# Refining a minibinder against a Sphingomonas LuxR family regulator

The target was a LuxR family transcriptional regulator from Sphingomonas, possibly a single domain of the full protein. Its binding site was a mostly helical surface that mixed hydrophobic side chains with glutamines and positively charged arginines.

Target sequence: MNEQIIRNDELDRSNAIVASNAEIFRYAISSILSQQHLADTVLTTSNWSSVQAHLLRAHCTKLAVINTDVLNGQGHGMMRRLRLSYPHLRIIVVGQTRERMKILSLISAGAHAYILESMPMDEIAKAVRMVAAGHIYLPDMVGDLSMPEPESARPAGALTRRQQQVLQLLVGGASNKEIAHALNLAEGTIKVHLSGLFKALGVHNRTGAVASVHAQAY

Starting binder, 70 residues: MRKVDIRVPRERDAARARRIAREWGVRTRRGRDGRLVLVGISRMTPERAAALELALFEAGVDAYFAPPED

Folding the sequences together gives this model.
């Protein structure tokens, strides 16, 4: 009984990191994480080197909330290094940019979410909860990246090369994680490709996509 | 601190990574896959190890922390 109480706090501790050069941001996100019980210990830092030092020190850090203000325009490389170094870490990037290509660069490097800093705190808390639970969070402008080309720019019914690769694996029963692994892509990138694939096939979900392929084969 | 090495997956980075490792007093070897590996990282403080990784990043060296192969 006494040992379990102490062990639960010390052995199963789930750390989160909050990184930003803005103190008010660090406080706000730390409050959300604590109030939502999403981390036992919230560690705050104002620069990138401190993020890495903490991750090297901590045994069980499952979540990092990183404001782009500590990335200095080098977010792709920094996210890629985090994902390679700490494959179990879930990474939420928070920032001000709405530029699709900058957001896509972060997602392709392995960020599990991009959240606009301008969102209401209730919505930020919801997105954080979703990512902590294992989901991917992407803003709406990112979800349509596979559709910027006019449909007339491709033959009717034609899939891009990437869409064909994803479809083949999806029909074979691969999960999003398995597809990401097979194609050496970030899981968030697969979610973007699936959205585009479903639209290209005129279906709404995985089951519809599989049915579409089987109907054409017969 | 976690027991880690720094792996350098791209051969084109190996010369720069080796130069930086020498400047920092860090030994290198080739891993089982032939990649360059900076070893002895776990003997550093976490702060010094993080600073080395950042120096590699700023020099354009692709590198990441990973458990030692041994």

All structures and binding effects described here were computed, and experiments might show something different.

At the start, the binder's second helix lay against target Gln52, Ala53, Arg57, Met78 and Arg81. The binder's N terminus rested on target Leu56, while a later loop and strand met target Arg80, Arg81, Leu84 and Ser85. Each round made one replacement in the working design, the best binder up to that point, and was judged against it.

## Round 1: proline 46 to leucine

Changing proline 46 to leucine made predicted affinity fall sharply. The proline, in the binder's second helix, had nestled against target Ala53 and Arg57, whereas the variant could not be placed reliably. Proline's compact ring or its restraint on the backbone may have mattered.

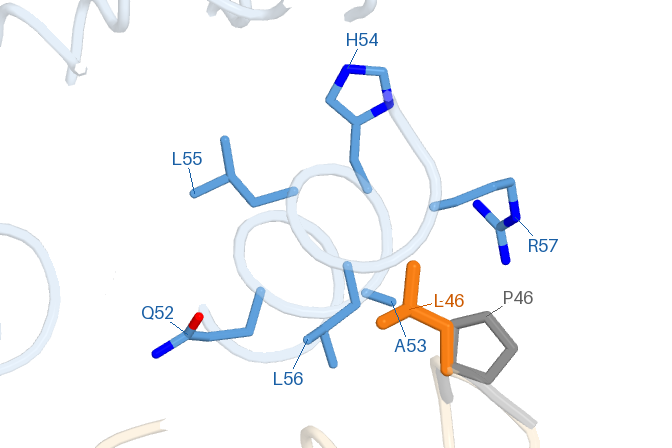
Proline 46 (gray) to leucine (orange), overlaid on the earlier pose beside target residues Gln52 through Arg57 (blue). The close-ups each come from a single predicted structure, whose polar contacts are dashed; some don't hold up in repeat predictions, and the text doesn't count them.

## Round 2: leucine 56 to lysine

The replacement of binder leucine 56 to lysine came out far behind in the prediction. The leucine had only grazed target Arg81, yet lysine left no dependable binding arrangement. A positive charge near arginine may have been unfavorable, or the binder's own packing may have suffered.

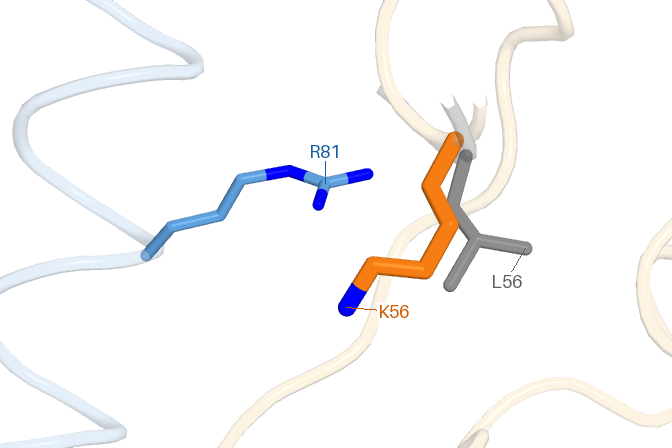
Binder leucine 56 to lysine, overlaid on the earlier pose near target Arg81.

## Round 3: leucine 54 to glutamine

Predicted affinity rose on changing leucine 54 to glutamine, and the variant became the working design. Leucine had made marginal contact with target Trp48 and Ser49, while glutamine formed a hydrogen bond to target Arg81. Binder Val61 and Ala63 lost their backbone hydrogen bonds to that arginine. A polar amide perhaps suited a spot where leucine found little to pack against.

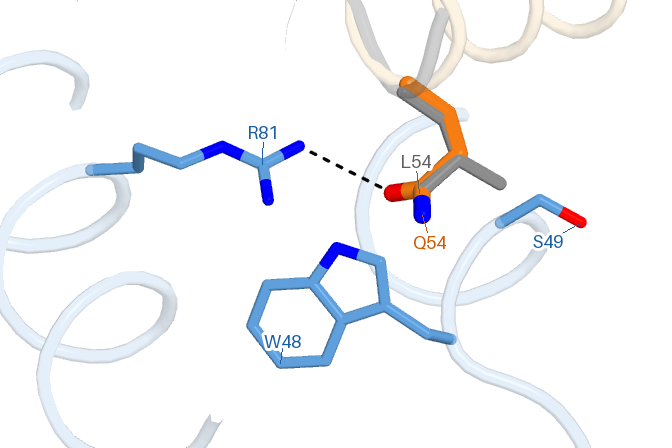
Leucine 54 to glutamine, with target Trp48, Ser49 and Arg81.

## Round 4: glutamate 53 to glycine

Changing glutamate 53 to glycine was predicted to impair binding severely. The glutamate had made a hydrogen bond to target Gln52 and a salt bridge to target Arg81, and the variant had no trustworthy placement. Glycine offers no side chain for either contact and also tends to destabilize helices.

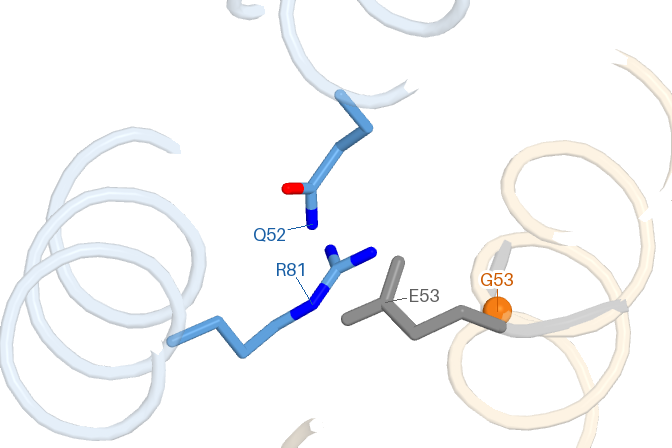
Glutamate 53 to glycine, overlaid on the earlier pose with target Gln52 and Arg81.

## Round 5: arginine 12 to phenylalanine

Switching arginine 12 to phenylalanine left predicted affinity about the same, so arginine stayed. Neither residue, in the binder's first helix, made lasting contact with the target, which probably explained the tolerance for such different chemistry.

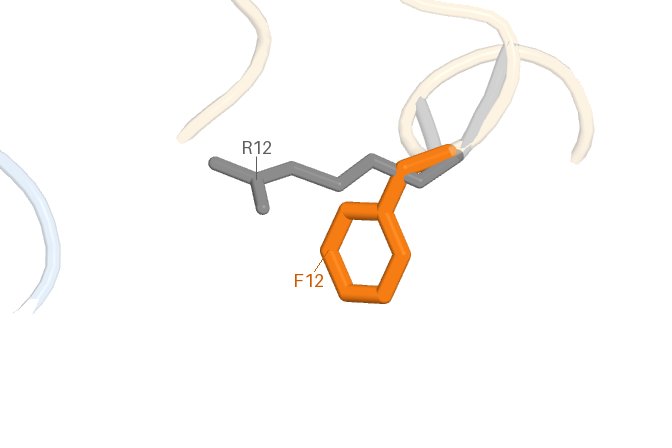
Arginine 12 to phenylalanine, with the old binder overlaid on the new pose and no target residue nearby.

## Round 6: alanine 49 to tryptophan

Predicted affinity was far lower after changing alanine 49 to tryptophan. This alanine in the second helix had lightly brushed target Leu56, and the variant's position on the target was uncertain. There may have been no room for a bulky indole ring.

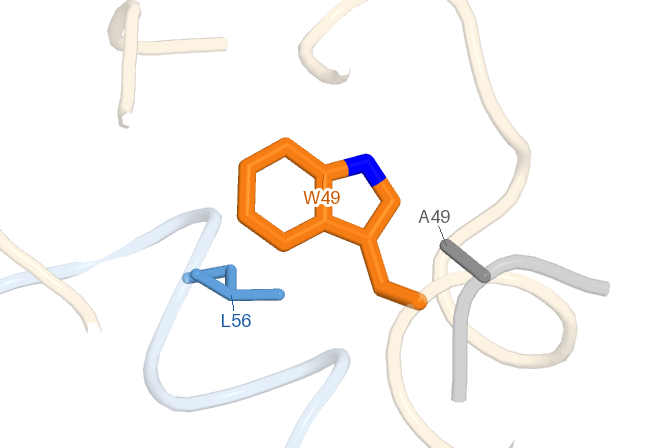
Alanine 49 to tryptophan, with target Leu56.

## Round 7: glutamate 53 to aspartate

Shortening glutamate 53 to aspartate was predicted to improve binding, and the replacement was carried forward. Aspartate kept both the hydrogen bond to target Gln52 and the salt bridge to target Arg81. Binder Val61 regained its backbone hydrogen bond to that arginine, while binder Gln54 lost its bond to it. The shorter acid may have held the arginine in a better position for the binder's loop.

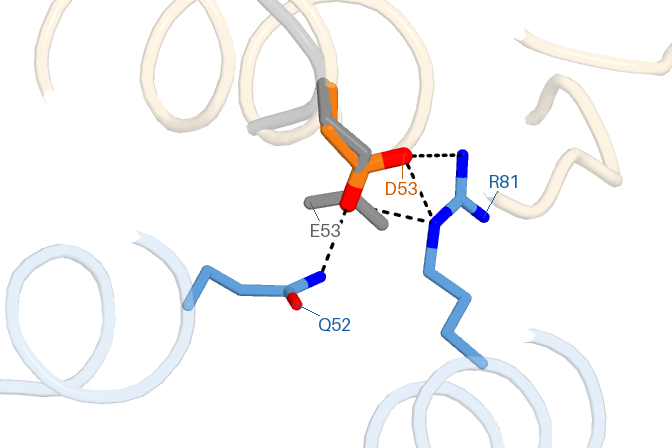
Glutamate 53 to aspartate, with target Gln52 and Arg81.

## Round 8: alanine 14 to serine

The replacement of alanine 14 to serine came out roughly level in the prediction and was not kept. Neither side chain engaged the target steadily from the first helix, so the added hydroxyl had no consistent partner there.

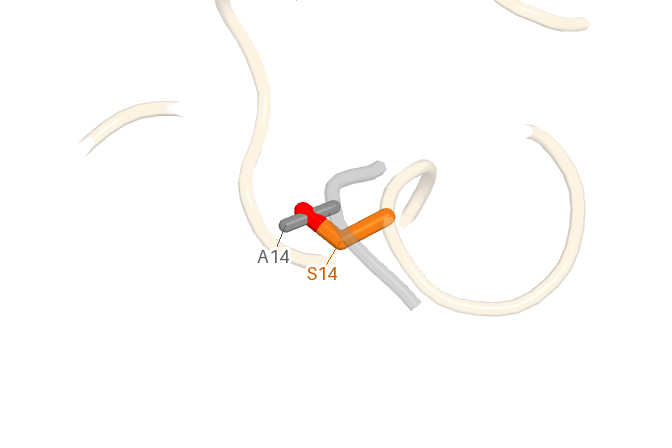
Alanine 14 to serine, with no target residue close enough to show.

## Round 9: aspartate 53 to serine

Predicted affinity fell steeply on changing aspartate 53 to serine. Serine formed hydrogen bonds to target Arg81 but gave up the salt bridge and the bond to target Gln52. Binder Gln54 bonded to the arginine again as binder Val61 let go, and binder Arg2 gained contact with target Tyr86. These new contacts apparently could not make up for the lost ones.

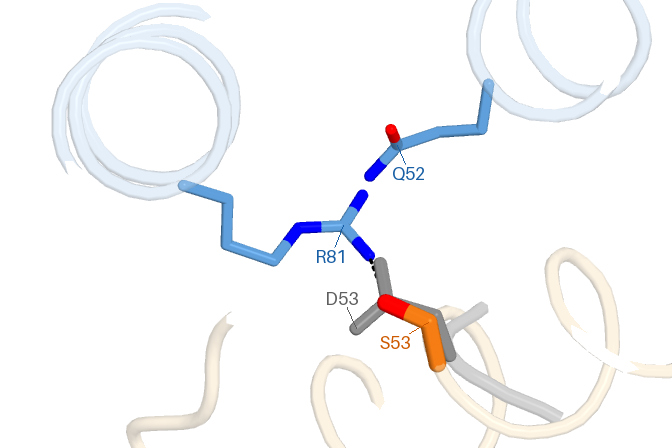
Aspartate 53 to serine, with target Gln52 and Arg81.

## Round 10: aspartate 53 to leucine

Changing aspartate 53 to leucine put the variant far behind in the prediction. No convincing complex emerged. Leucine branches much as aspartate does, but its hydrocarbon side chain could supply neither the hydrogen bond to target Gln52 nor the charge for target Arg81.

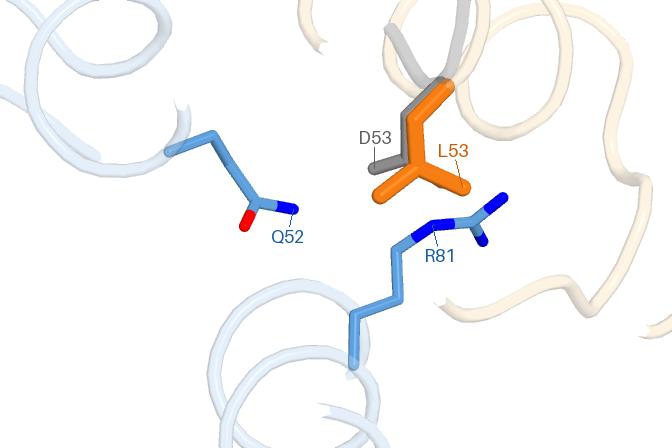
Aspartate 53 to leucine, overlaid on the earlier pose with target Gln52 and Arg81.

## Round 11: valine 61 to glutamate

Converting valine 61 to glutamate was predicted to impair binding greatly. This loop position lost its backbone hydrogen bond to target Arg81 and all steady target contact, although binder Gln54 regained its bond to the arginine. The new side chain may have shifted the loop, and its charge found no partner despite the site's arginines.

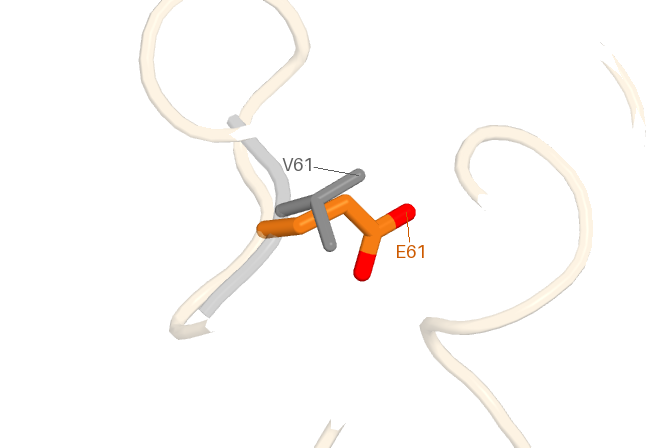
Valine 61 to glutamate, with the old binder overlaid on the new pose and no target residue nearby.

## Round 12: valine 4 to methionine

Predicted affinity was essentially unchanged by switching valine 4 to methionine, and valine remained. Both residues only skimmed target Leu56 from the binder's N-terminal loop, so the extra length added no evident packing.

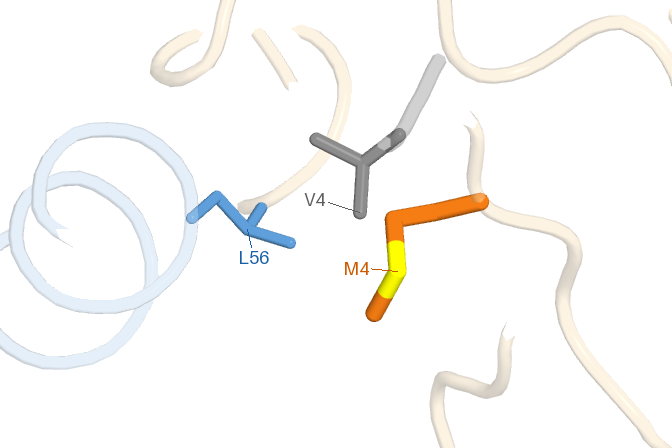
Valine 4 to methionine, with target Leu56.

## Round 13: alanine 63 to tryptophan

Enlarging alanine 63 to tryptophan made predicted affinity much lower. The loop alanine had sat just within reach of target Arg81, and the variant could not be positioned with confidence. As at binder position 49, light contact apparently did not mean there was space to fill.

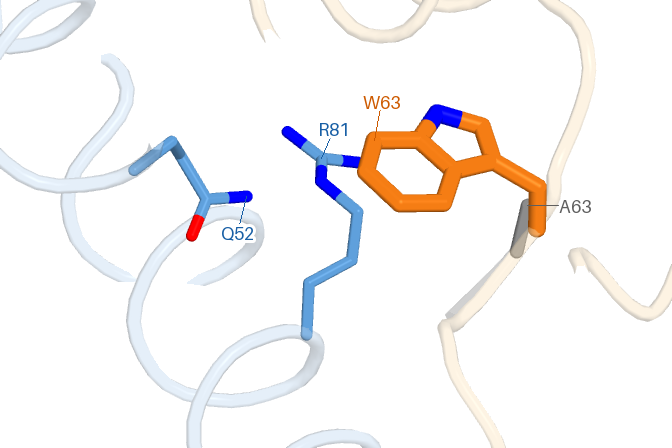
Alanine 63 to tryptophan, with target Gln52 and Arg81.

## Round 14: aspartate 53 to histidine

With the change of aspartate 53 to histidine, predicted affinity fell a long way. Aspartate had linked target Gln52 and Arg81, whereas histidine yielded no reliable complex. Its larger, usually neutral ring was probably a poor substitute for a carboxylate.

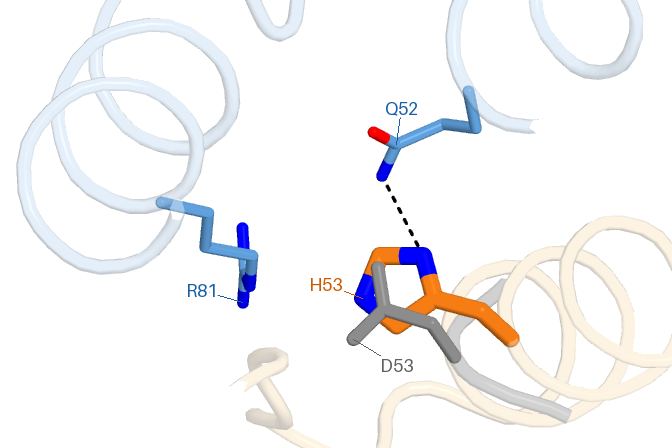
Aspartate 53 to histidine, with target Gln52 and Arg81.

## Round 15: aspartate 53 to asparagine

The replacement of aspartate 53 to asparagine came out far behind in the prediction. Asparagine made a hydrogen bond to target Arg81, but the salt bridge and the bond to target Gln52 disappeared. Because the two side chains are nearly identical in size, this was the clearest sign that negative charge mattered.

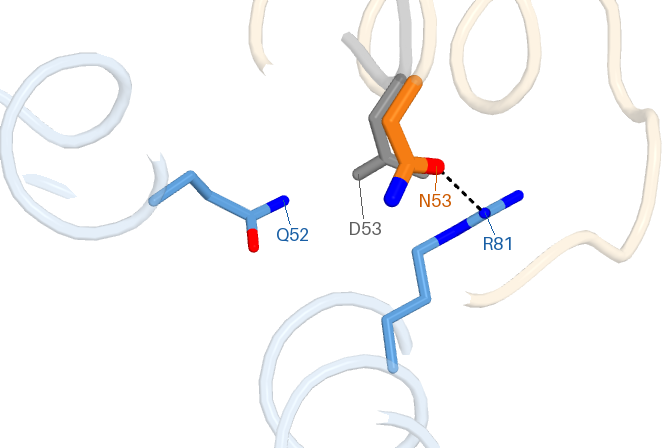
Aspartate 53 to asparagine, with target Gln52 and Arg81.

## Round 16: phenylalanine 65 to histidine

Predicted affinity was lower after changing phenylalanine 65 to histidine. This strand position kept its contact with target Leu56 and its backbone hydrogen bond to target Ser85, but both it and binder Tyr64 stopped packing against that serine. Binder Arg2 gained contact with target Tyr86. The smaller, more polar ring probably covered this patch less well.

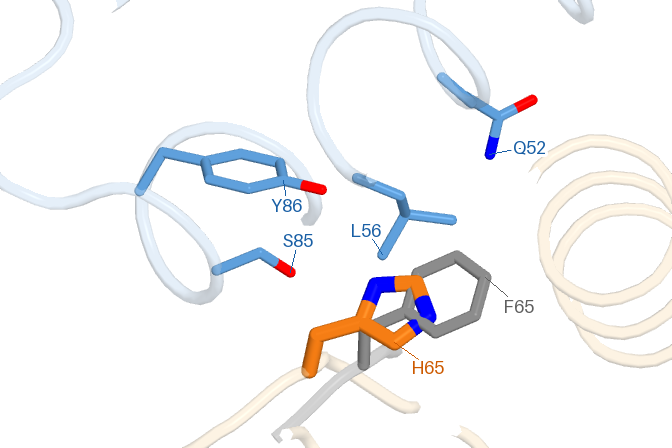
Phenylalanine 65 to histidine, with target Gln52, Leu56, Ser85 and Tyr86.

## Round 17: aspartate 53 to glutamine

Changing aspartate 53 to glutamine was predicted to impair binding heavily. The hydrogen bond to target Gln52 survived, but the salt bridge to target Arg81 did not, and binder Tyr64 lost its packing against target Ser85. Hydrogen bonding without the charge again seemed insufficient.

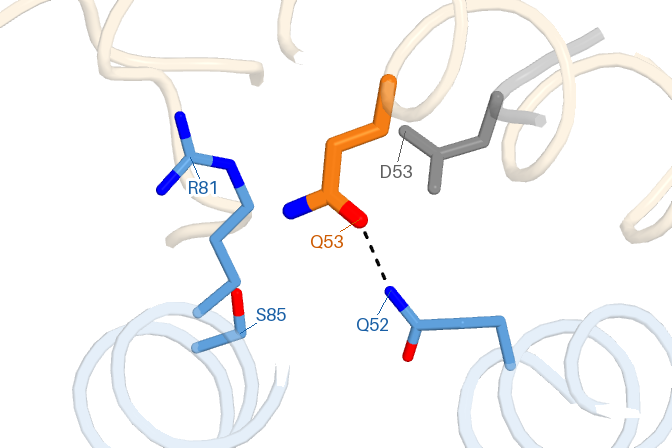
Aspartate 53 to glutamine, with target Gln52, Arg81 and Ser85.

## Round 18: phenylalanine 57 to leucine

The replacement of phenylalanine 57 to leucine came out ahead in the prediction and entered the working design. From the second helix, leucine still rested against target Gln74, Met78 and Arg81, though no longer Gly77. A smaller hydrophobic group may have fitted more comfortably, but the contacts alone did not explain the gain.

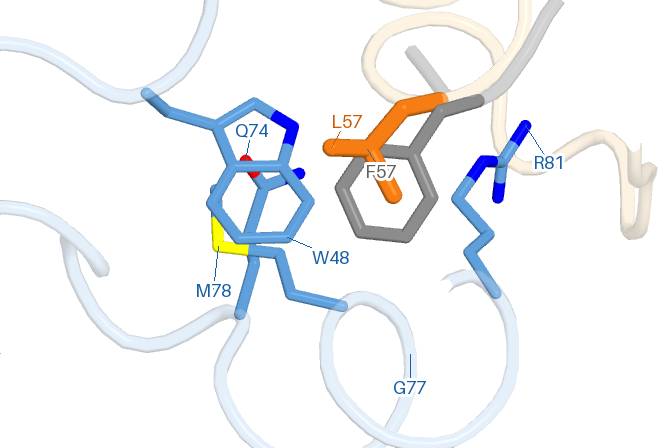
Phenylalanine 57 to leucine, with target Trp48, Gln74, Gly77, Met78 and Arg81.

## Leucine 54 to glutamine, glutamate 53 to aspartate and phenylalanine 57 to leucine together

The best design carried these three replacements, all in the second helix. Its predicted affinity was far higher than that of the starting binder, and its interface was modelled with confidence.

Final binder: MRKVDIRVPRERDAARARRIAREWGVRTRRGRDGRLVLVGISRMTPERAAALDQALLEAGVDAYFAPPED

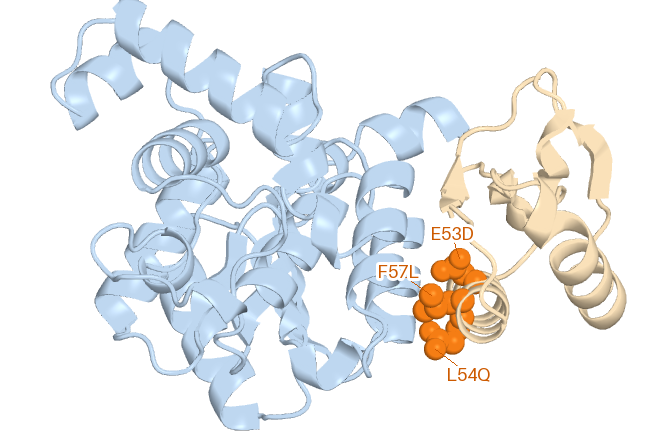
The final complex, with the target pale blue, the binder pale orange and the changed side chains Asp53, Gln54 and Leu57 as orange spheres.

## What this target wanted from a binder

Most clearly, the predictions favored an acid at binder position 53, linking target Gln52 and Arg81, with aspartate ahead of glutamate. They also preferred leucine to phenylalanine at 57 and glutamine to leucine at 54, although the glutamine's hydrogen bond did not persist in the final design.

Around that center, they favored binder Pro46 against target Ala53 and Arg57, binder Val61 with its backbone bond to target Arg81, and the nonpolar ring of binder Phe65 against target Leu56 and Ser85. Binder Glu47 and Asp62 paired with target Arg57 and Arg80, respectively, and binder Met1, Arg2, Ala50 and Tyr64 added packing, but none of these six was varied.

The predictions argued against removing the charge at binder position 53, or introducing leucine at 46, tryptophan at 49 or 63, lysine at 56, glutamate at 61 or histidine at 65. The replacements tried at 4, 12 and 14, at or beyond the edge of the interface, made little predicted difference.